User: The target is a DUF4136 domain-containing protein from Bacteroidota: MIKHFNHLLLVLSTLFIVACGDLGTEKNYNGTQLFYTSDITDAEADKVGEYLVSSGFADGQEKTVQLAKTGGTYEFKMVVKKGLEQDQEYATLFKNFAAEMSRDVFGGAQVDLHACDENLETLRVFPMAME
The starting minibinder is: SEEEEKEKEKLRRKLERLIIKALMMLMPSDEGLSEEEEKELLEKVKIMTKVVKLIRKMLKEGSDPEDIEFVLDVLAPMVDDNWDEAIEKIKERQ

The two are predicted to dock like this:
Amino acid sequence: MIKHFNHLLLVLSTLFIVACGDLGTEKNYNGTQLFYTSDITDAEADKVGEYLVSSGFADGQEKTVQLAKTGGTYEFKMVVKKGLEQDQEYATLFKNFAAEMSRDVFGGAQVDLHACDENLETLRVFPMAME
Amino acid sequence: SEEEEKEKEKLRRKLERLIIKALMMLMPSDEGLSEEEEKELLEKVKIMTKVVKLIRKMLKEGSDPEDIEFVLDVLAPMVDDNWDEAIEKIKERQ
Repeated sequence: MIKHFNHLLLVLSTLFIVACGDLGTEKNYNGTQLFYTSDITDAEADKVGEYLVSSGFADGQEKTVQLAKTGGTYEFKMVVKKGLEQDQEYATLFKNFAAEMSRDVFGGAQVDLHACDENLETLRVFPMAME
Repeated sequence: SEEEEKEKEKLRRKLERLIIKALMMLMPSDEGLSEEEEKELLEKVKIMTKVVKLIRKMLKEGSDPEDIEFVLDVLAPMVDDNWDEAIEKIKERQ
């Protein structure tokens, strides 16, 4: 009985990894699971992870995020509640968070915030706020 | 002056924490909130977003740092406790 429960957990973990594709390398920061792709250095991932802890984002509750990079633009991917990515009233929060990461972590480099579903598949992109 | 830049940086860090607090309420939770509880949470986030927008406007316009700190330290926390009053005070400053 306990044996079958452990096998089910292992199967679910395997299916999650396969279903999400290649999310990259994984590190954990105070309950926040940070995946990062091969275009992100370990040092960059550590800076983001430390920022998530110091800023209060990584607060001990389990969360999953991904850091990626395309053409010099950093992509921070976070899971959001279903449907709210279409509500323009929240756009200010997403865009300003991306701008804070740009300033505090990446020295002003472009950051896009990706609002994602539970599989870390992008539903909408919010480029950082200009300022 | 150097003192003005340090004060602005302090205010920007407080704004950052407010943004992150509001943003985390948009993420999925295992708390099992009812539909009504979730609706109320999301309405709070909409009000917090308006506070963020007000603070950004005040920073851009060069408002007195004491006025910005009042919004951060007094009005923003009221959203959790007494949002009808917070909404009225936000309208007065817009």
How does it sit?

Expert: Every structure and binding effect here is predicted; none is measured. The binder's first helix lays Ile19, Ile20, Leu23 and Leu26 across a hydrophobic target surface formed by Phe57, Met78, Leu84, Tyr90, Leu93, Phe94 and Phe97. A loop follows, carrying Met27, and the second helix runs along the target from Asp87 to Asn96.

User: How do E16Q and I20V together affect recognition of the target?

Expert: Predicted recognition looks essentially the same. In the first helix, Gln16 trades a hydrogen bond to target Tyr51 for one to Asp104 and removes a negative charge near Glu100. The smaller Val20 still reaches the target's Phe57 and Phe97. The starting sequence remains the working design.

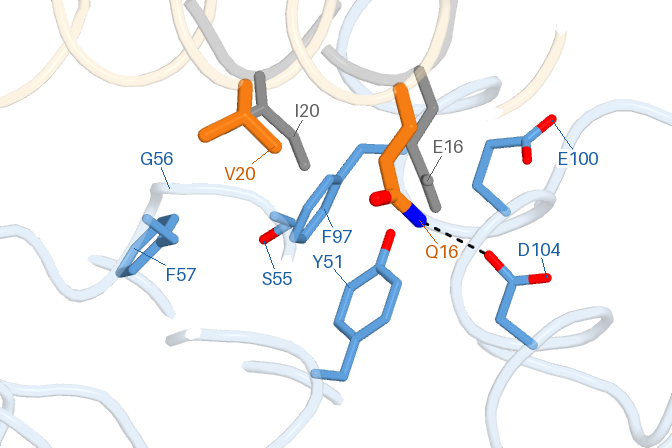
I20V and E16Q near target Tyr51, Phe57, Phe97 and Asp104, with old side chains gray, new ones orange and target residues blue. Only one of the repeated predictions is pictured each time, with dashes for its possible hydrogen bonds; the description keeps to bonds found in a majority of the models.

User: What would you expect from L26D?

Expert: Expect much weaker binding, with no reliable pose. Leu26 ends the first helix, nestling against target Leu84, Tyr90 and Phe94 while its backbone hydrogen-bonds to that of Lys81. Burying a charge among those hydrophobic groups is probably costly. Leucine stays.

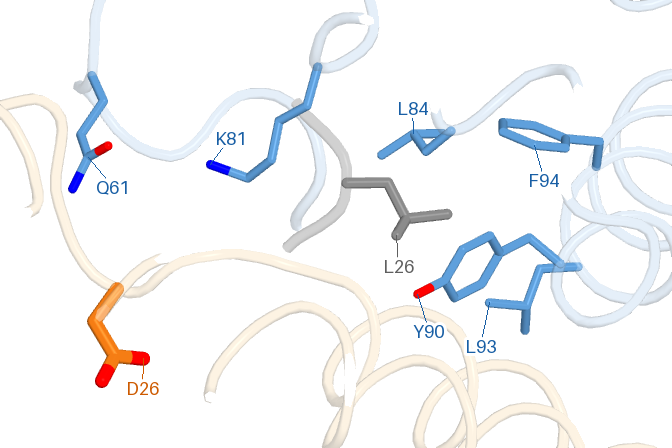
L26D laid onto the earlier design's pose, near target Leu84, Tyr90 and Phe94.

User: Say what I20Q with M24R does to the interaction.

Expert: The pair is predicted to loosen it and is dropped. Gln20 hydrogen-bonds to target Tyr51, Ser55 and Glu100 but leaves Phe57. Arg24 forms a salt bridge with target Asp59, though close to the positive Lys63. Lost hydrophobic packing may outweigh the new bonds, but neither substitution is isolated.

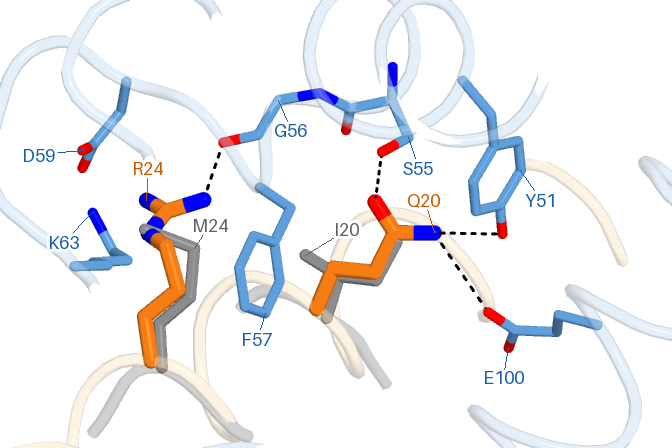
I20Q and M24R near target Tyr51, Ser55, Phe57, Asp59 and Lys63.

User: Help me understand the effect of E16D with M24K.

Expert: Predicted recognition improves, and this variant becomes the working design. Asp16 gives up target Tyr51 and pairs with Arg103. Lys24 keeps methionine's contacts with target Phe57 and Lys63, adding a salt bridge to Asp59 and a hydrogen bond to the Gly56 backbone. Either substitution, or both, could be responsible.

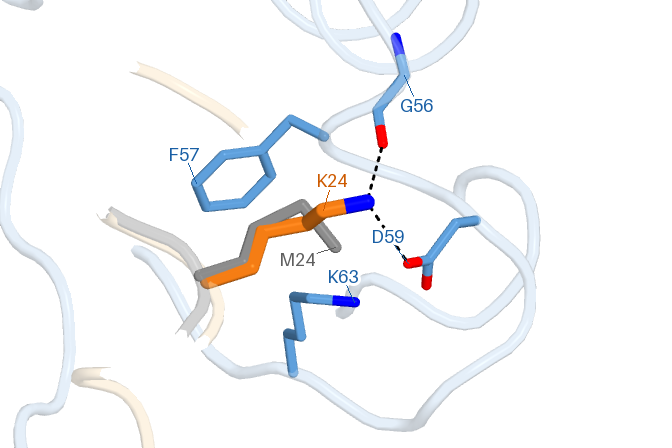
M24K near target Gly56, Phe57, Asp59 and Lys63.

User: What would you expect if L26F were applied?

Expert: Expect far weaker binding, so leucine stays. Phe26 keeps the old contacts and adds target Leu93, while binder Glu38 loses its salt bridge to target Lys81. The ring may be too bulky here, though the contacts alone don't explain so large a drop.

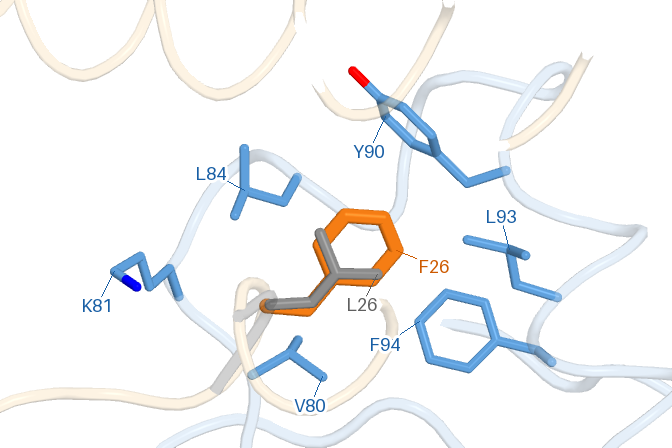
L26F near target Lys81, Leu84, Tyr90, Leu93 and Phe94.

User: What do M27S and K46P do to the interaction?

Expert: They loosen it greatly in the prediction and are discarded. Met27 lies against target Phe57, Lys63 and Met78, whereas the short serine only grazes the surface. Pro46 loses the salt bridge to target Asp87 and may distort the second helix. Both could contribute.

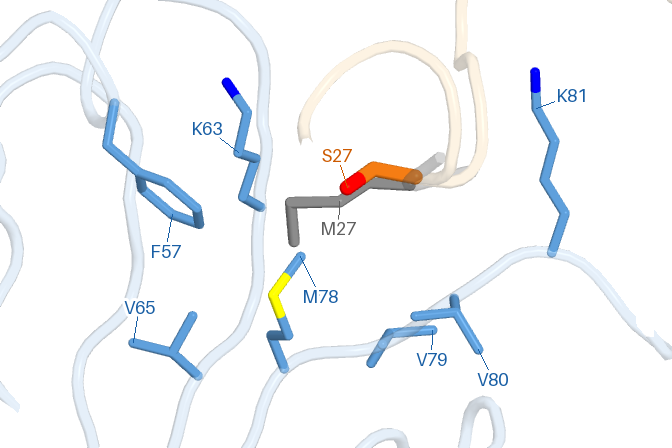
M27S near target Phe57, Lys63, Met78 and Lys81.

User: How does recognition respond to M27Q with V45Y?

Expert: Predicted recognition suffers badly, and neither is kept. Gln27 retains methionine's packing partners and hydrogen-bonds to target Lys63, but brings a polar amide beside Phe57 and Met78. In the second helix, Tyr45 reaches target Leu93 as well as Tyr90. Polarity at 27 or crowding at 45 might be responsible.

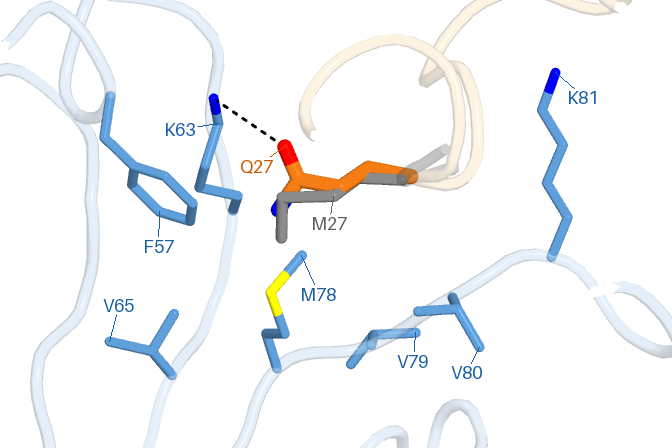
M27Q near target Phe57, Lys63 and Met78.

User: What should I expect from I19E?

Expert: Expect stronger binding, probably; it joins the working design. Ile19 touches target Leu93 and Phe97. Glu19 keeps Leu93, leaves Phe97 and hydrogen-bonds to Asn96, which binder Arg56 stops doing. This position seems to lie at the hydrophobic patch's rim, where a polar tip can find a partner. Elsewhere, binder Arg13 and Lys60 gain salt bridges to target Asp104 and Glu131.

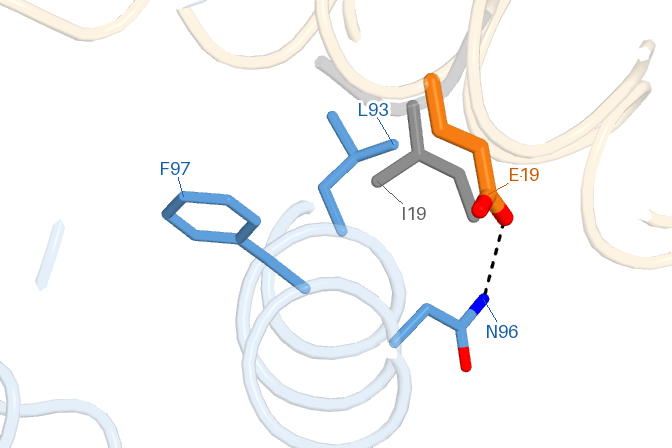
I19E near target Leu93, Asn96 and Phe97.

User: Say what R13Q does.

Expert: Nothing notable; the predicted interaction holds. Gln13, in the first helix, loses the salt bridge to target Asp104 and finds no lasting partner. That bridge apparently adds little, perhaps because water competes for exposed charges. The working design keeps arginine.

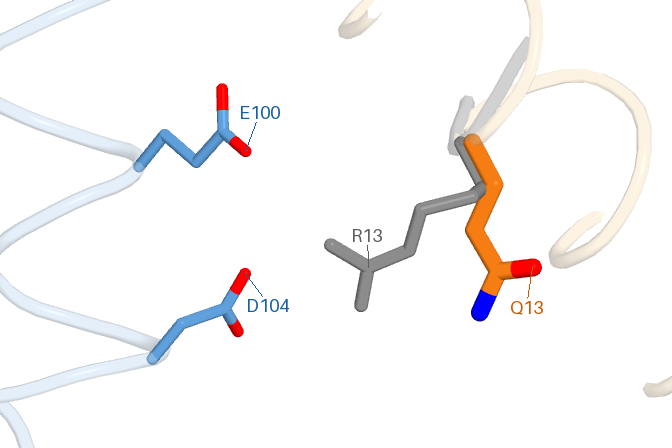
R13Q near target Glu100 and Asp104.

User: I wonder how K8R with M27I affects recognition.

Expert: It looks about the same in the prediction, so neither is adopted. Binder position 8 makes no stable target contact with either residue. Ile27 preserves the packing against target Phe57, Lys63 and Met78, though the backbone hydrogen bond to Lys81 now comes from binder Met25. Another sizeable hydrophobic residue seems acceptable at 27.

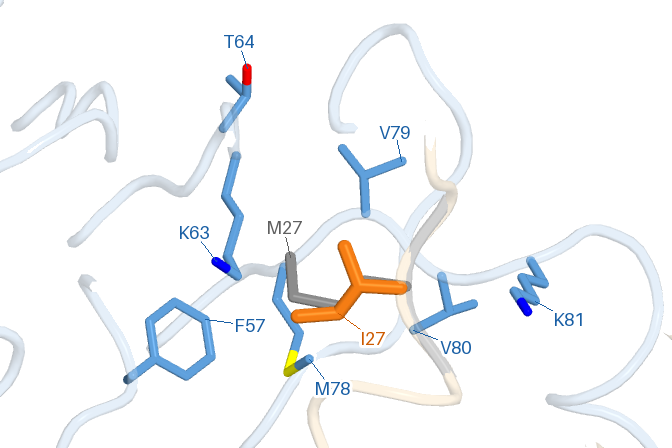
M27I near target Phe57, Lys63, Met78 and Lys81.

User: What would you expect with E38D?

Expert: Expect roughly unchanged binding. From the second helix, the shorter aspartate still forms a salt bridge with target Lys81, whose flexible side chain can presumably accommodate either acid. Glu38 stays.

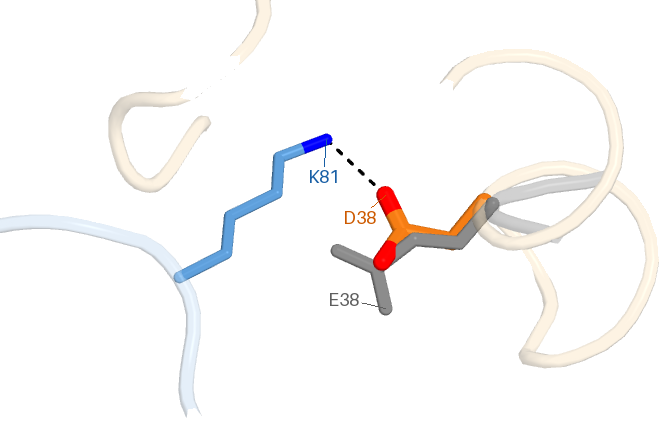
E38D beside target Lys81.

User: What does R56L do to the interaction?

Expert: It is predicted to loosen it, so arginine stays. Arg56, in the second helix, only brushes target Asn96, and leucine brushes Thr92 and Asn96. Such light contacts explain little. Binder Glu19 now sits near target Glu100, so losing a positive charge among acids may matter.

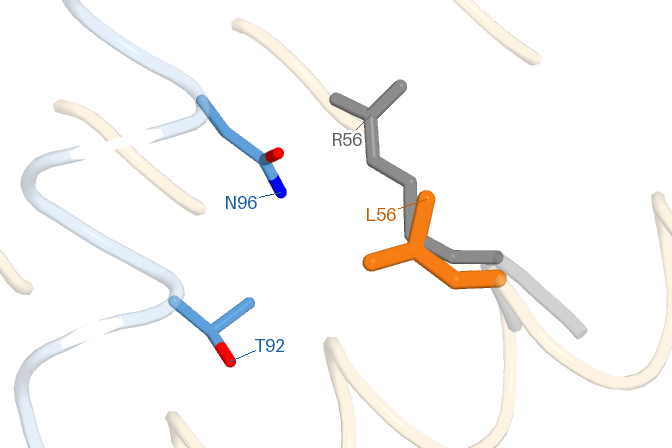
R56L near target Thr92 and Asn96.

User: How does K60Q affect recognition?

Expert: Predicted recognition is essentially unchanged. Gln60, further along the second helix, loses lysine's packing and salt bridge with Glu131, the target's last residue. That pairing appears dispensable, though the working design retains Lys60.

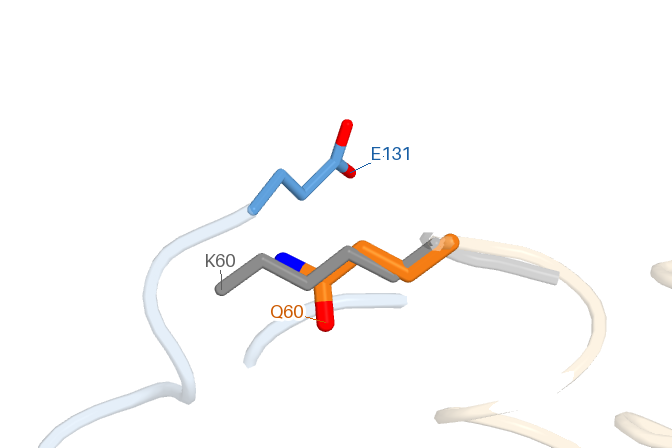
K60Q near target Glu131.

User: What would you expect from D16E?

Expert: Expect similar binding, and Asp16 stays. The restored glutamate also pairs with target Arg103 and lies near Glu100, while approaching Asp104. Either acid serves, hinting that M24K mattered more in the earlier pair, although the surrounding design has since changed.

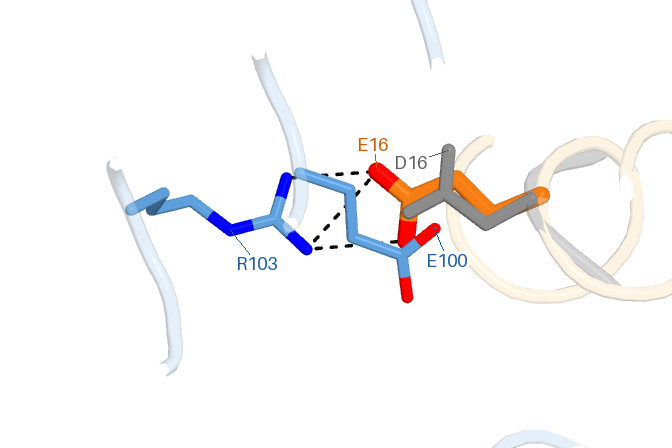
D16E near target Glu100 and Arg103.

User: Say what R56Y does.

Expert: It sharply loosens the predicted interaction and is not kept. Tyrosine loses even arginine's light touch on target Asn96. Binder Arg17 loses its salt bridge to target Glu100, and binder Glu19 again approaches that acid. As with leucine, charge balance may be involved, but the size of the loss is unexplained.

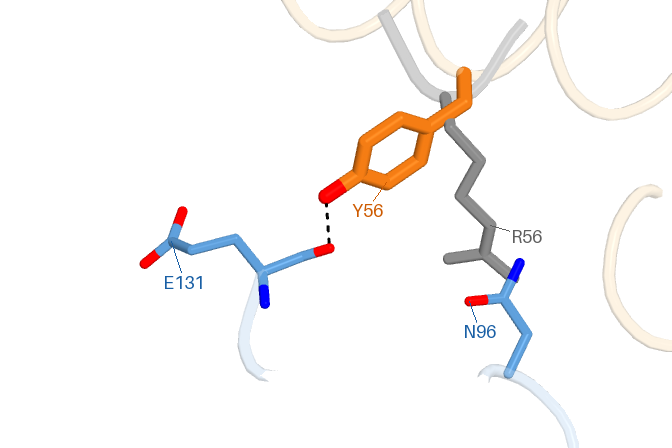
R56Y with target Asn96 and Glu131.

User: How do R13K and L26V together affect recognition?

Expert: Predicted recognition suffers heavily, and both are dropped. Lys13 loses the bridge to target Asp104. Val26 keeps leucine's partners and adds target Leu93, but its shorter, branched shape may fit less well. Since R13Q loses the same bridge harmlessly, valine is the likelier cause, though it isn't isolated.

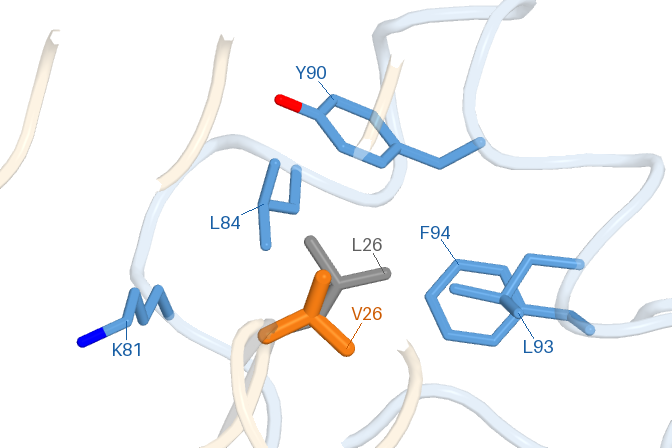
L26V near target Leu84, Tyr90, Leu93 and Phe94.

User: What would you expect from K24I?

Expert: Expect about the same binding, so Lys24 stays. Isoleucine loses the bonds to target Asp59 and Gly56 but still rests against Phe57 and Lys63. Hydrophobic packing may compensate, so the salt bridge alone is an uncertain explanation for the earlier gain.

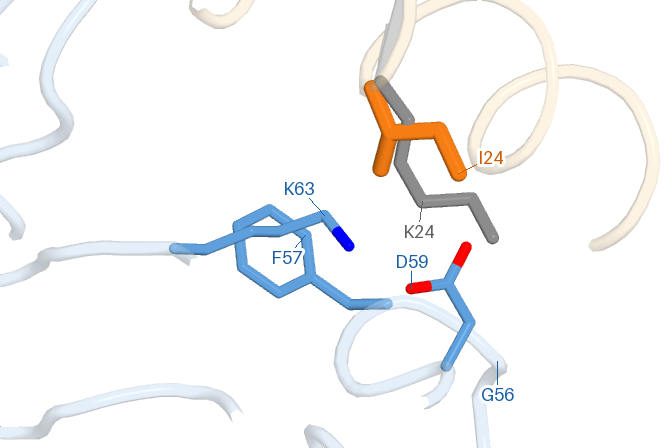
K24I near target Gly56, Phe57, Asp59 and Lys63.

User: Which design comes out best overall?

Expert: The one carrying E16D, I19E and M24K, predicted to bind far better than the start: SEEEEKEKEKLRRKLDRLEIKALKMLMPSDEGLSEEEEKELLEKVKIMTKVVKLIRKMLKEGSDPEDIEFVLDVLAPMVDDNWDEAIEKIKERQ

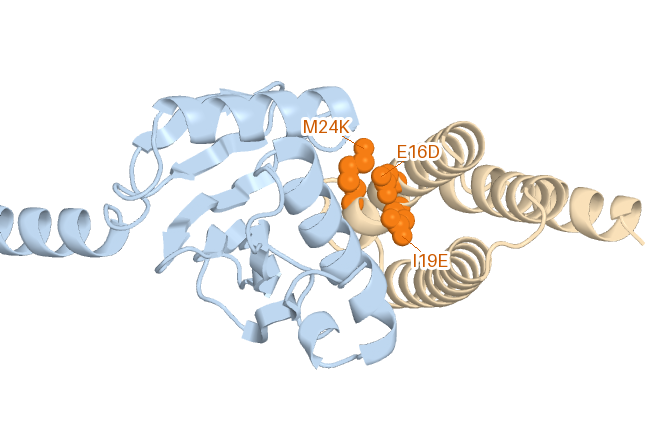
The final complex, with the target pale blue, the binder pale orange and side chains that differ from the start as orange spheres.

User: What does this target want from a binder?

Expert: The predictions favor a hydrophobic center with a polar rim. Binder position 26 is the most demanding, preferring leucine against target Leu84, Tyr90 and Phe94 over charged, aromatic and probably smaller residues. Leu23 contacts much of the central patch, though no variant probes it. Paired substitutions suggest keeping isoleucine or valine at 20 and methionine or isoleucine at 27.

At the rim, the predictions favor glutamate at 19, beside target Asn96, and arginine over leucine or tyrosine at 56. Either acid suits 16 and 38, and lysine or isoleucine suits 24. The salt bridges from 13 and 60 each appear optional.

They argue against polar residues in the center and, less certainly, against tyrosine at 45 or proline at 46. Extra contacts alone do not make for better predicted binding.